User: One helix of this Moraxella transcriptional regulator exposes an isoleucine that both chains of an antibody Fv reach toward.
Target: MSQRKAIFDYLMTGQTLDNQKAYKLFNMFCLPQRVSDLRLIYGIPVQSCLINLPNGKRFSSYWLERDYIAKVKAGEIESVWGANLATP
Starting Fv: VH: EVKLVESGGGLVKPGGSLKLSCAASGFTIKGKLMSWVRQTPEKRLEWVVSIVNKNNIRYLDSVKGRFTVSRDNARNILYLQMTSLRSEDTAMYFCARLYDDDDDDDGAYDVWGAGTSVTVSS VL: DVLMTQTPLSLPVSLGDQASISCRSSQTLLVGDSDTYLDWFLQKPGQSPKLLIYKISNRASGVPDRFSGSGSGTDFTLKISRVEAEDLGVYYCFQMSPTHSTFGGGTKLEIK

Modelled complex:
């Protein structure tokens, strides 16, 4: 399973993803680069914000909007890696 | 073996139409970023169109409205329907997977066909 | 549209020489605050293009380490530390943006 598909599938659950989770879940070291791939190559609207910790460290948190997820599940937006049958 | 084979090229008059086909084997085109790239007689490369699915298609501006990309996932074939052809559309047309997202290592590869020739002239 | 300008158009070399090829974009190549999608391809005579370098500096699978890419903003460079006969051909830079993609005009690497 590609790293890009693994990230997309995880974000489709409605959960947020960051570097620590990506390492724990997928043994993945390059989450920001994979998110860039999702955005540019696949046109997937991955949202992000910068989280500042009290110790001065910072990290990015990534998610998909609830509305986007709902549209993909309803078939209004075709999933990149999901089954996409033109006929039943 | 991963392979792309284009067909459907030929000689056509300005204003005419052609439909190019690209048969893929050794991998499934569904979920891949597939592209048509053309090479002019002057050896310039031009990206023409990329498709992931029906919701993610990007066209070169000069072909927008005249060219339509599509794919048949069941047959594993990518198509390029060309209409209102102009002399500047004369080129070798390559089918390509320019980016491989199934690679489990740090490397990346591409796959290109050998191309199909399109000549638009009076 | 992003215009990609390559220099030189032709680069004659002797085998074993270092070669340097420049690619300049008409606009800064950024996708948000993340990766720049600037690639290098080599087309050998009678063949289809083949990926050498992706995202500025990453070598594609099977590409020798004598190839290196660098750059930022609008200025990008491909270097070959010691040219071999198999390196001869036309080199193209390529940019990918959210709306379109553009190849440079090409640089022919040739003997003498």
């Amino acid at each position: 399973m590609s790293q890009r598909k693994a990230i997309f599938d995880y974000l489709m659950t409605g959960q947020t993803l960051d570097n620590q989770k990506a390492y724990k879940l997928f043994n993945m070291f390059c989450l920001p680069q994979r998110v860039s791939d999702l955005r540019l190559i696949y046109g997937i609207p991955v949202q992000s914000c910068l989280i500042n910790l009290p110790n001065g460290k910072r990290f990015s948190s990534y998610w998909l909007e609830r509305d986007y997820i709902a549209k993909v599940k309803a078939g209004e937006i075709e999933s990149v890696w999901g089954a996409n049958l033109a006929t039943p | 073996e991963v392979k792309l084979v284009e067909s459907g090229g030929g000689l056509v008059k300005p204003g005419g139409s052609l439909k190019l086909s690209c048969a893929a084997s050794g991998f499934t085109i569904k979920g891949k970023l597939m592209s048509w790239v053309r090479q002019t007689p002057e050896k310039r490369l031009e990206w023409v169109v990329s498709i992931v699915n029906k919701n993610n298609i990007r066209y070169l501006d000069s072909v927008k409205g005249r060219f339509t990309v599509s794919r048949d996932n069941a047959r594993n074939i990518l198509y390029l329907q060309m209409t209102s052809l102009r002399s500047e559309d004369t080129a070798m047309y390559f089918c390509a997977r320019l980016y491989d997202d199934d690679d489990d290592d740090d490397g990346a590869y591409d796959v290109w066909g050998a191309g199909t020739s399109v000549t638009v002239s009076s | 549209d992003v215009l990609m300008t390559q220099t030189p158009l032709s680069l004659p070399v002797s085998l074993g020489d270092q070669a340097s090829i420049s690619c300049r974009s008409s606009q800064t190549l950024l996708v948000g605050d993340s990766d720049t999608y600037l690639d290098w391809f080599l087309q050998k005579p009678g063949q289809s293009p083949k990926l050498l370098i992706y995202k500025i500096s990453n070598r594609a699978s099977g590409v020798p380490d004598r190839f290196s890419g660098s750059g930022s903003g609008t200025d990008f460079t491909l270097k070959i530390s010691r040219v071999e006969a198999e390196d001869l051909g036309v080199y193209y830079c390529f940019q990918m943006s959210p709306t379109h993609s553009t190849f440079g005009g090409g640089t022919k690497l040739e003997i003498k």
How should I read its mutants?

Model: Compare each with the working design, the best so far. Nothing here is made or tested; structures and binding effects are predictions. Numbering runs sequentially along each chain, and residues without a heavy-chain or light-chain label are the target's.

User: Take L to D at heavy-chain position 33. The leucine rests against that isoleucine, I41.

Model: The mutant ranks far worse, and no reliable pose emerges. A charged group is probably costly to bury against I41.

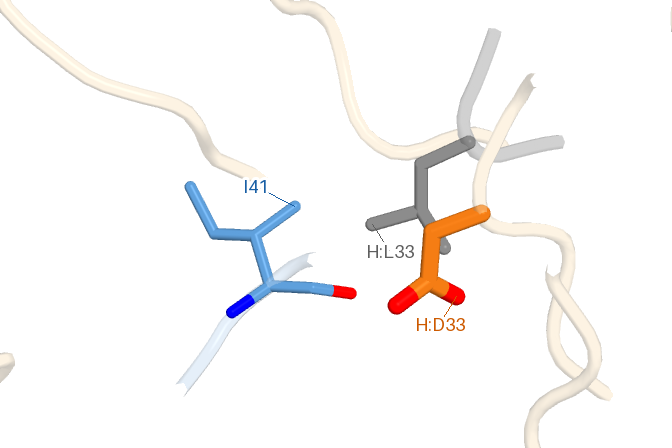
Heavy-chain L to D at position 33 beside I41, with the old side chain gray, the new orange and target residues blue. In every panel, a dashed line is a polar contact in that particular model; the discussion ignores those that don't recur across predictions.

User: What about Y to W at heavy-chain position 99? The tyrosine hydrogen-bonds to R4 and touches I41.

Model: This is predicted to diminish binding sharply, leaving the placement uncertain. Tryptophan lacks the hydroxyl and may be too bulky here.

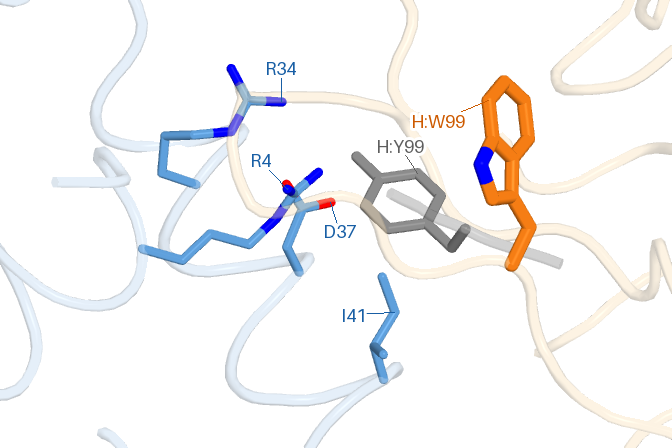
Heavy-chain Y to W at position 99, with R4, R34, D37 and I41.

User: Now N to V at heavy-chain position 56, with S to Y at light-chain 34 and Y to L at light-chain 37. The asparagine bonds to Y42's backbone and the serine grazes S36. The tyrosine hydrogen-bonds to S36 and D37 and contacts L40 and I41.

Model: The ranking holds level, so none is kept. Valine meets G43, the new tyrosine covers P32 and Q33, and leucine retains only L40. New packing may offset lost hydrogen bonds.

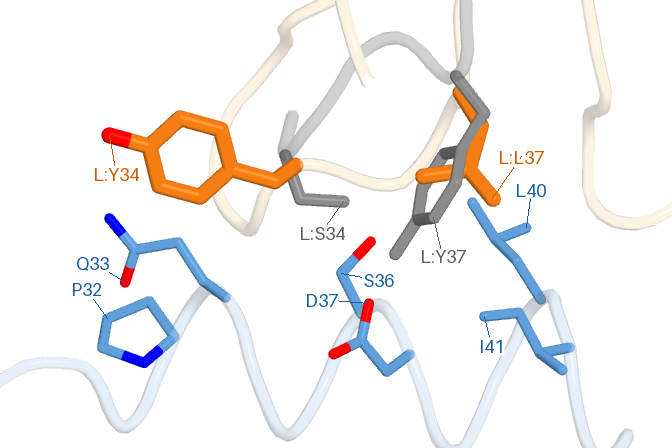
Light-chain Y to L at position 37 and S to Y at 34, with P32, Q33, S36, D37, L40 and I41.

User: Light-chain P98 sits against L40. What does P to T do?

Model: It ranks worse, without a dependable pose. Proline may both shape the loop and give L40 a nonpolar partner.

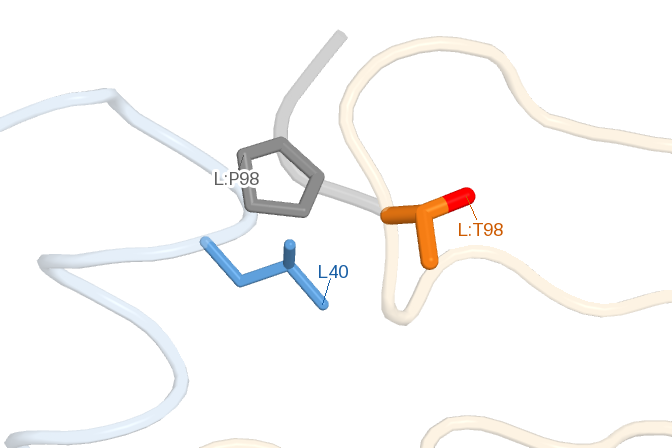
Light-chain P to T at position 98, near L40.

User: Consider K to S at heavy-chain position 54, plus G to D at light-chain 32 and D to E at light-chain 33. Only the lysine has a steady contact, lying against E78 with a backbone hydrogen bond.

Model: Together they are predicted to boost binding, and all three enter the working design. Serine keeps that bond and adds another to E78, light-chain D32 forms a salt bridge with R39, and light-chain E33 stays free. Either new interaction could account for the gain.

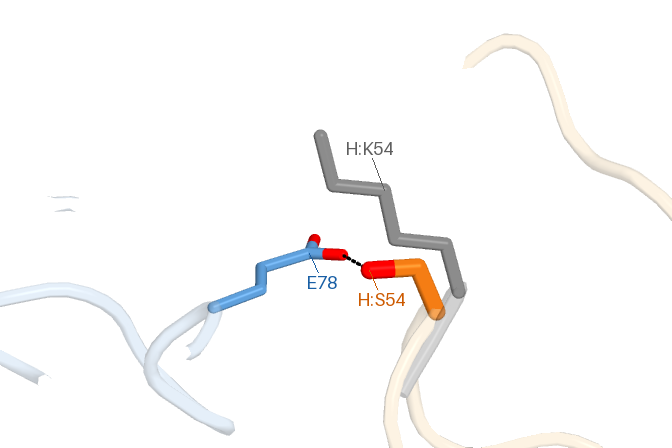
Heavy-chain K to S at position 54, beside E78.

User: And R to H at heavy-chain position 58? The arginine hydrogen-bonds to the backbone of L40 and I41.

Model: Far worse is how it ranks, with the pose unresolved. Histidine is likely too short to reach those carbonyls.

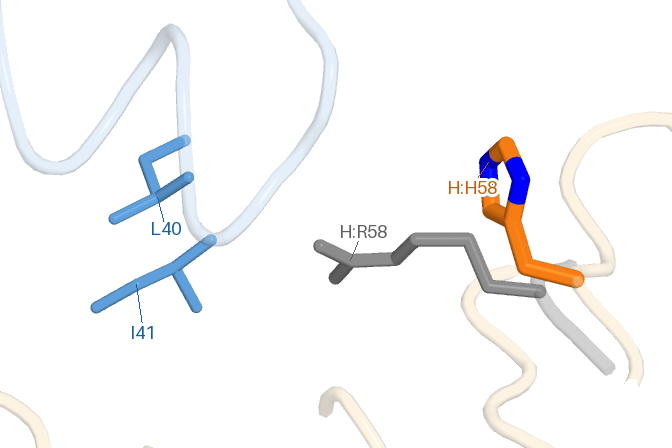
Heavy-chain R to H at position 58, with L40 and I41.

User: Heavy-chain G31 bonds to W81 through its backbone. Suppose we substitute G to E.

Model: That is predicted to diminish binding. Glutamate leans on W81, while heavy-chain N55 and R71 lose their links to E78. Another acid may be unwelcome near E78.

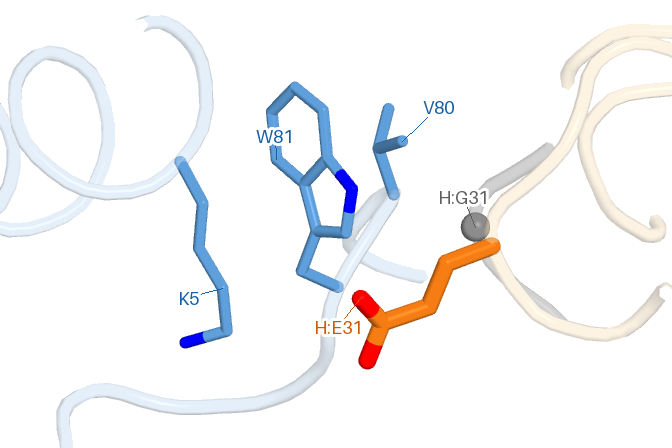
Heavy-chain G to E at position 31, with K5, V80 and W81.

User: How does K to H fare at light-chain position 55? The lysine makes a salt bridge with D37 but lies near the like-charged R34.

Model: It ranks worse. Histidine only brushes Q33, R34 and D37, suggesting that the salt bridge outweighs the repulsion.

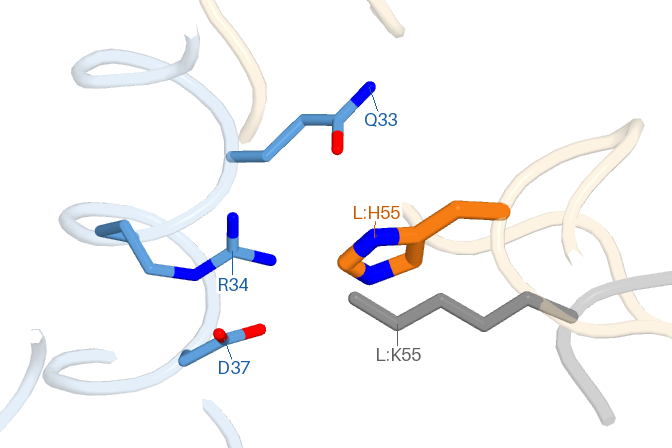
Light-chain K to H at position 55, with Q33, R34 and D37.

User: Try N to I at heavy-chain position 53, where asparagine touches E78 and bonds to its backbone.

Model: The substitution is predicted to diminish binding. Isoleucine still touches E78 but cannot hydrogen-bond with its side chain, and heavy-chain N55 loses its bond too. Those losses probably explain the drop.

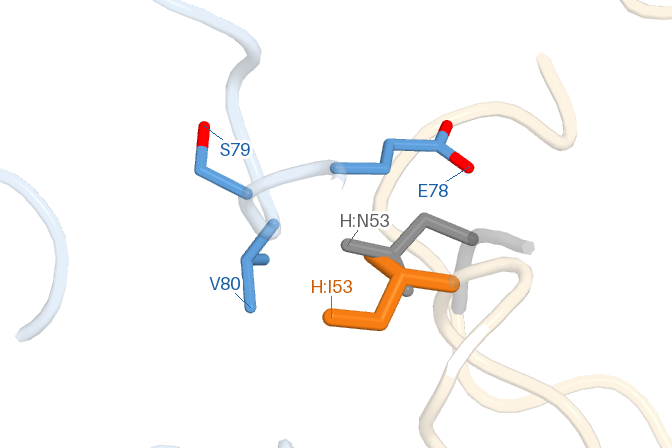
Heavy-chain N to I at position 53, with E78, S79 and V80.

User: What of G to V at heavy-chain position 31, the glycine that bonds to W81?

Model: This mutant ranks better and becomes the working design. Valine nestles against E78, S79 and V80, although heavy-chain V52 leaves V80 and heavy-chain N53 leaves E78. A compact nonpolar group seems to fit this loop where glutamate does not.

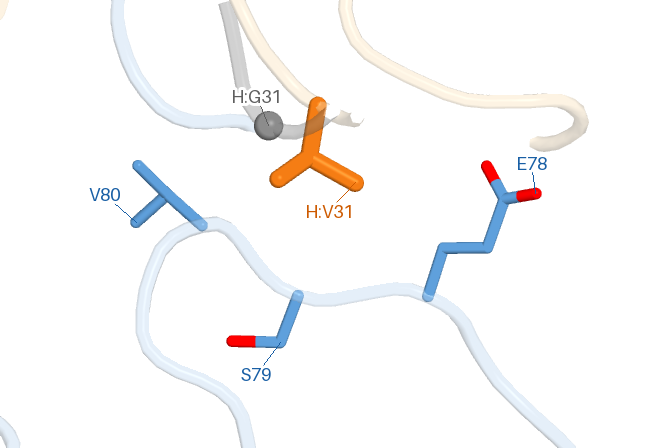
Heavy-chain G to V at position 31, with E78, S79 and V80.

User: Heavy-chain D106 has no lasting target contact. What happens with D to S?

Model: It is predicted to diminish binding greatly. Serine skims R4, the pose shifts, and light-chain D32 loses its salt bridge with R39. Direct contacts don't explain this; the aspartate may support its loop or attract the target's arginines from a distance.

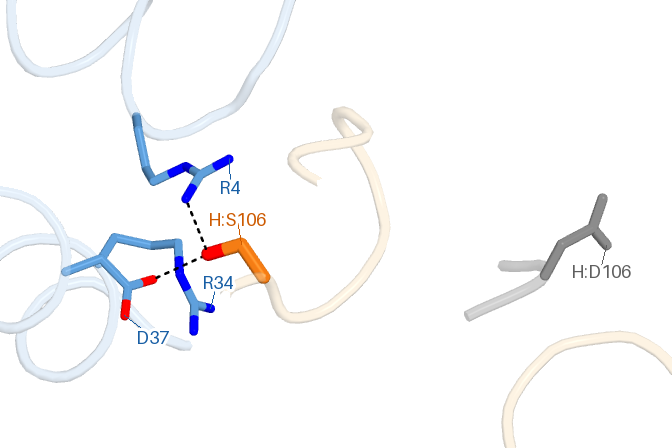
Heavy-chain D to S at position 106, with R4, R34 and D37.

User: Next is D to F at heavy-chain position 101, which now rests against Y42.

Model: The change is predicted to boost binding and is carried forward. The ring contacts R4, D37, I41 and Y42, while heavy-chain K30 gains a salt bridge with E78 and heavy-chain D100 a hydrogen bond to Y42. Phenylalanine likely fills this hollow more fully and removes an acid near D37.

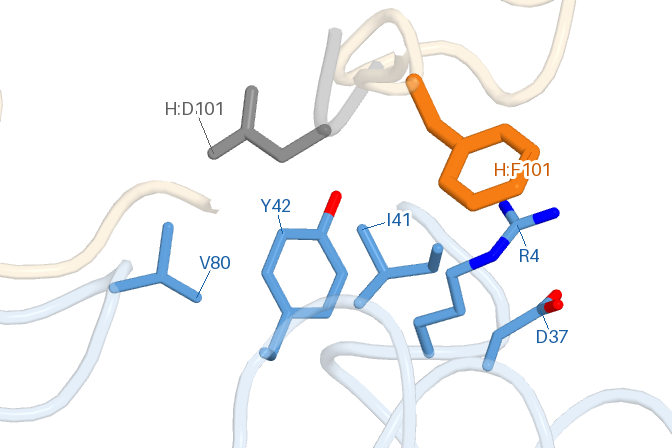
Heavy-chain D to F at position 101, with R4, D37, I41, Y42 and V80.

User: Then how about D to N at heavy-chain position 100, which makes that bond to Y42?

Model: The ranking is essentially unchanged, and aspartate stays. Asparagine holds no steady contact, so the bond appears dispensable.

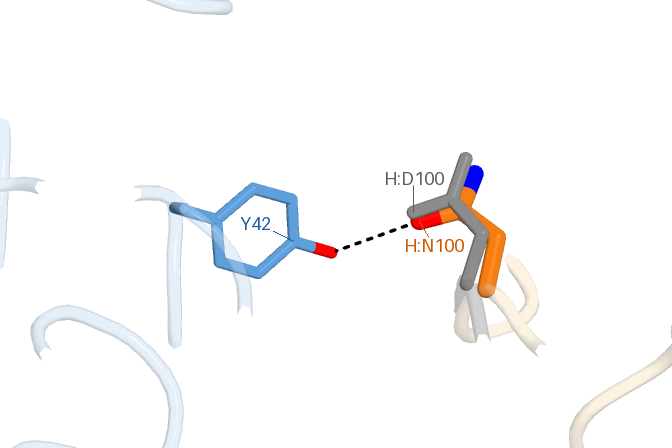
Heavy-chain D to N at position 100, beside Y42.

User: Combine heavy-chain V to A at position 52, D to N at 100 and D to S at 106. Valine touches Y42 and G43, the first aspartate bonds to Y42, and the second is free.

Model: The trio ranks far worse and finds no trustworthy pose. The serine is suspect given its earlier result, though alanine may also leave a gap.

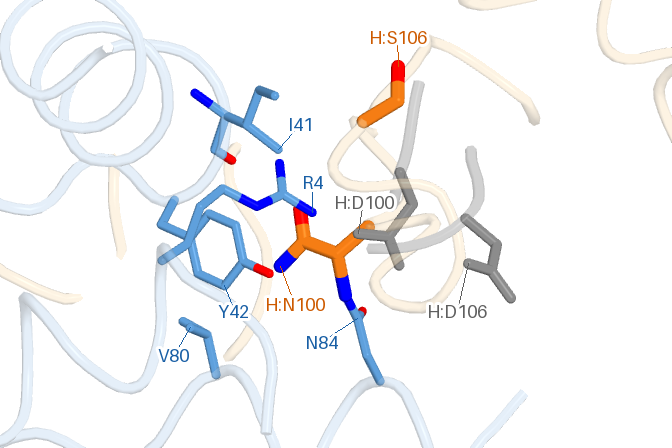
Heavy-chain D to N at position 100 and D to S at 106, with R4, I41, Y42, V80 and N84.

User: What about heavy-chain N to I at position 53, N to K at 56 and D to S at 106? Both asparagines graze G43, the second also R39, and the aspartate is free.

Model: A steep fall in the ranking makes this far worse. Isoleucine and lysine make only glancing contacts, serine makes none, and light-chain S34 loses a backbone bond to Q33. Both isoleucine and serine rank worse alone in earlier designs, so either may contribute.

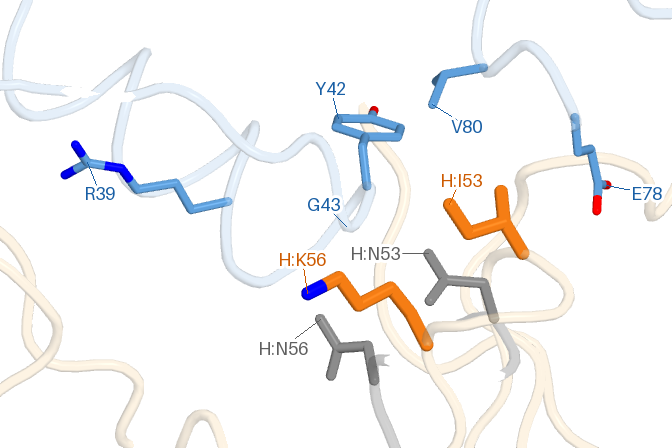
Heavy-chain N to I at position 53 and N to K at 56, with R39, Y42, G43, E78 and V80.

User: Take T to V at heavy-chain position 28, Y to H at heavy-chain 99 and P to L at light-chain 98. The old residues contact L85, I41 and L40, respectively.

Model: These are predicted to diminish binding severely, and the pose is uncertain. Disturbed packing around L40 and I41 is plausible, but no single substitution can be blamed.

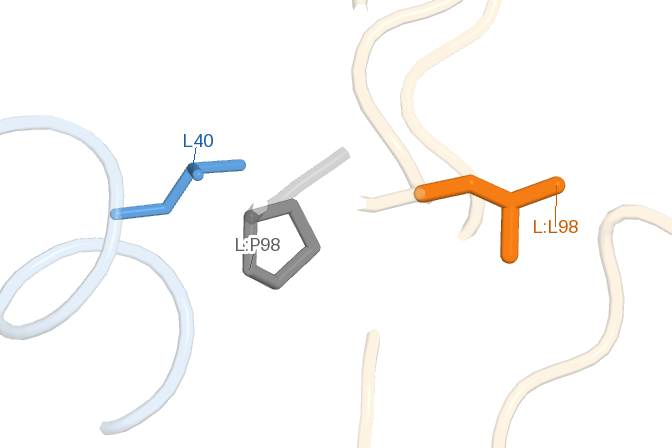
Light-chain P to L at position 98, near L40.

User: And N to K alone at heavy-chain position 56, where asparagine brushes R39 and G43?

Model: It ranks about the same and is not kept. Lysine finds no steady partner, so this position probably contributes little.

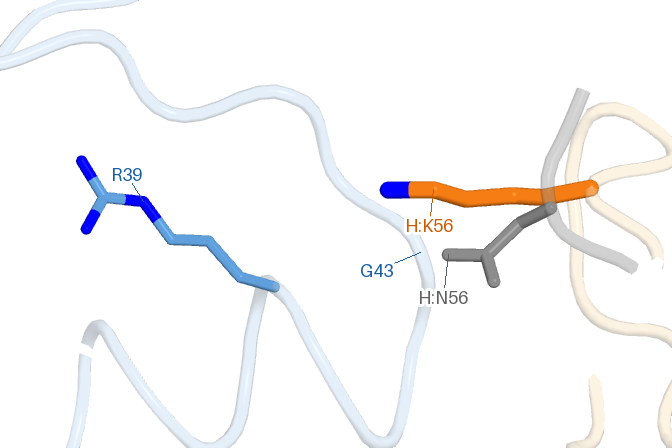
Heavy-chain N to K at position 56, with R39 and G43.

User: Which design is best overall?

Model: The one carrying heavy-chain V31, S54 and F101 with light-chain D32 and E33. It ranks far better than the start, with a confidently predicted interface.
Its sequence: VH: EVKLVESGGGLVKPGGSLKLSCAASGFTIKVKLMSWVRQTPEKRLEWVVSIVNSNNIRYLDSVKGRFTVSRDNARNILYLQMTSLRSEDTAMYFCARLYDFDDDDDGAYDVWGAGTSVTVSS VL: DVLMTQTPLSLPVSLGDQASISCRSSQTLLVDESDTYLDWFLQKPGQSPKLLIYKISNRASGVPDRFSGSGSGTDFTLKISRVEAEDLGVYYCFQMSPTHSTFGGGTKLEIK

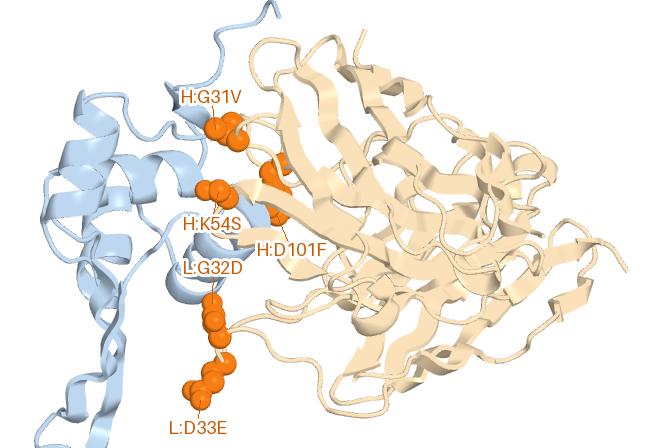
The final complex, with the target pale blue, the binder pale orange and changed side chains as orange spheres.

User: So what does this target want?

Model: The predictions favor nonpolar and aromatic cover over L40, I41 and Y42, from heavy-chain L33, Y99 and F101 and light-chain P98, with a compact valine at heavy-chain 31 against V80. Around that core they favor light-chain K55 opposite D37, a long hydrogen-bond donor at heavy-chain 58, and the aspartate at heavy-chain 106. An acid facing R39 and a serine at heavy-chain 54 are supported only as part of a group. Heavy-chain positions 56 and 100 look tolerant.

On the heavy chain, the predictions argue against acids at 31 and 33, isoleucine at 53 and tryptophan at 99. They also disfavor swapping the long basic side chains at heavy-chain 58 and light-chain 55 for histidine.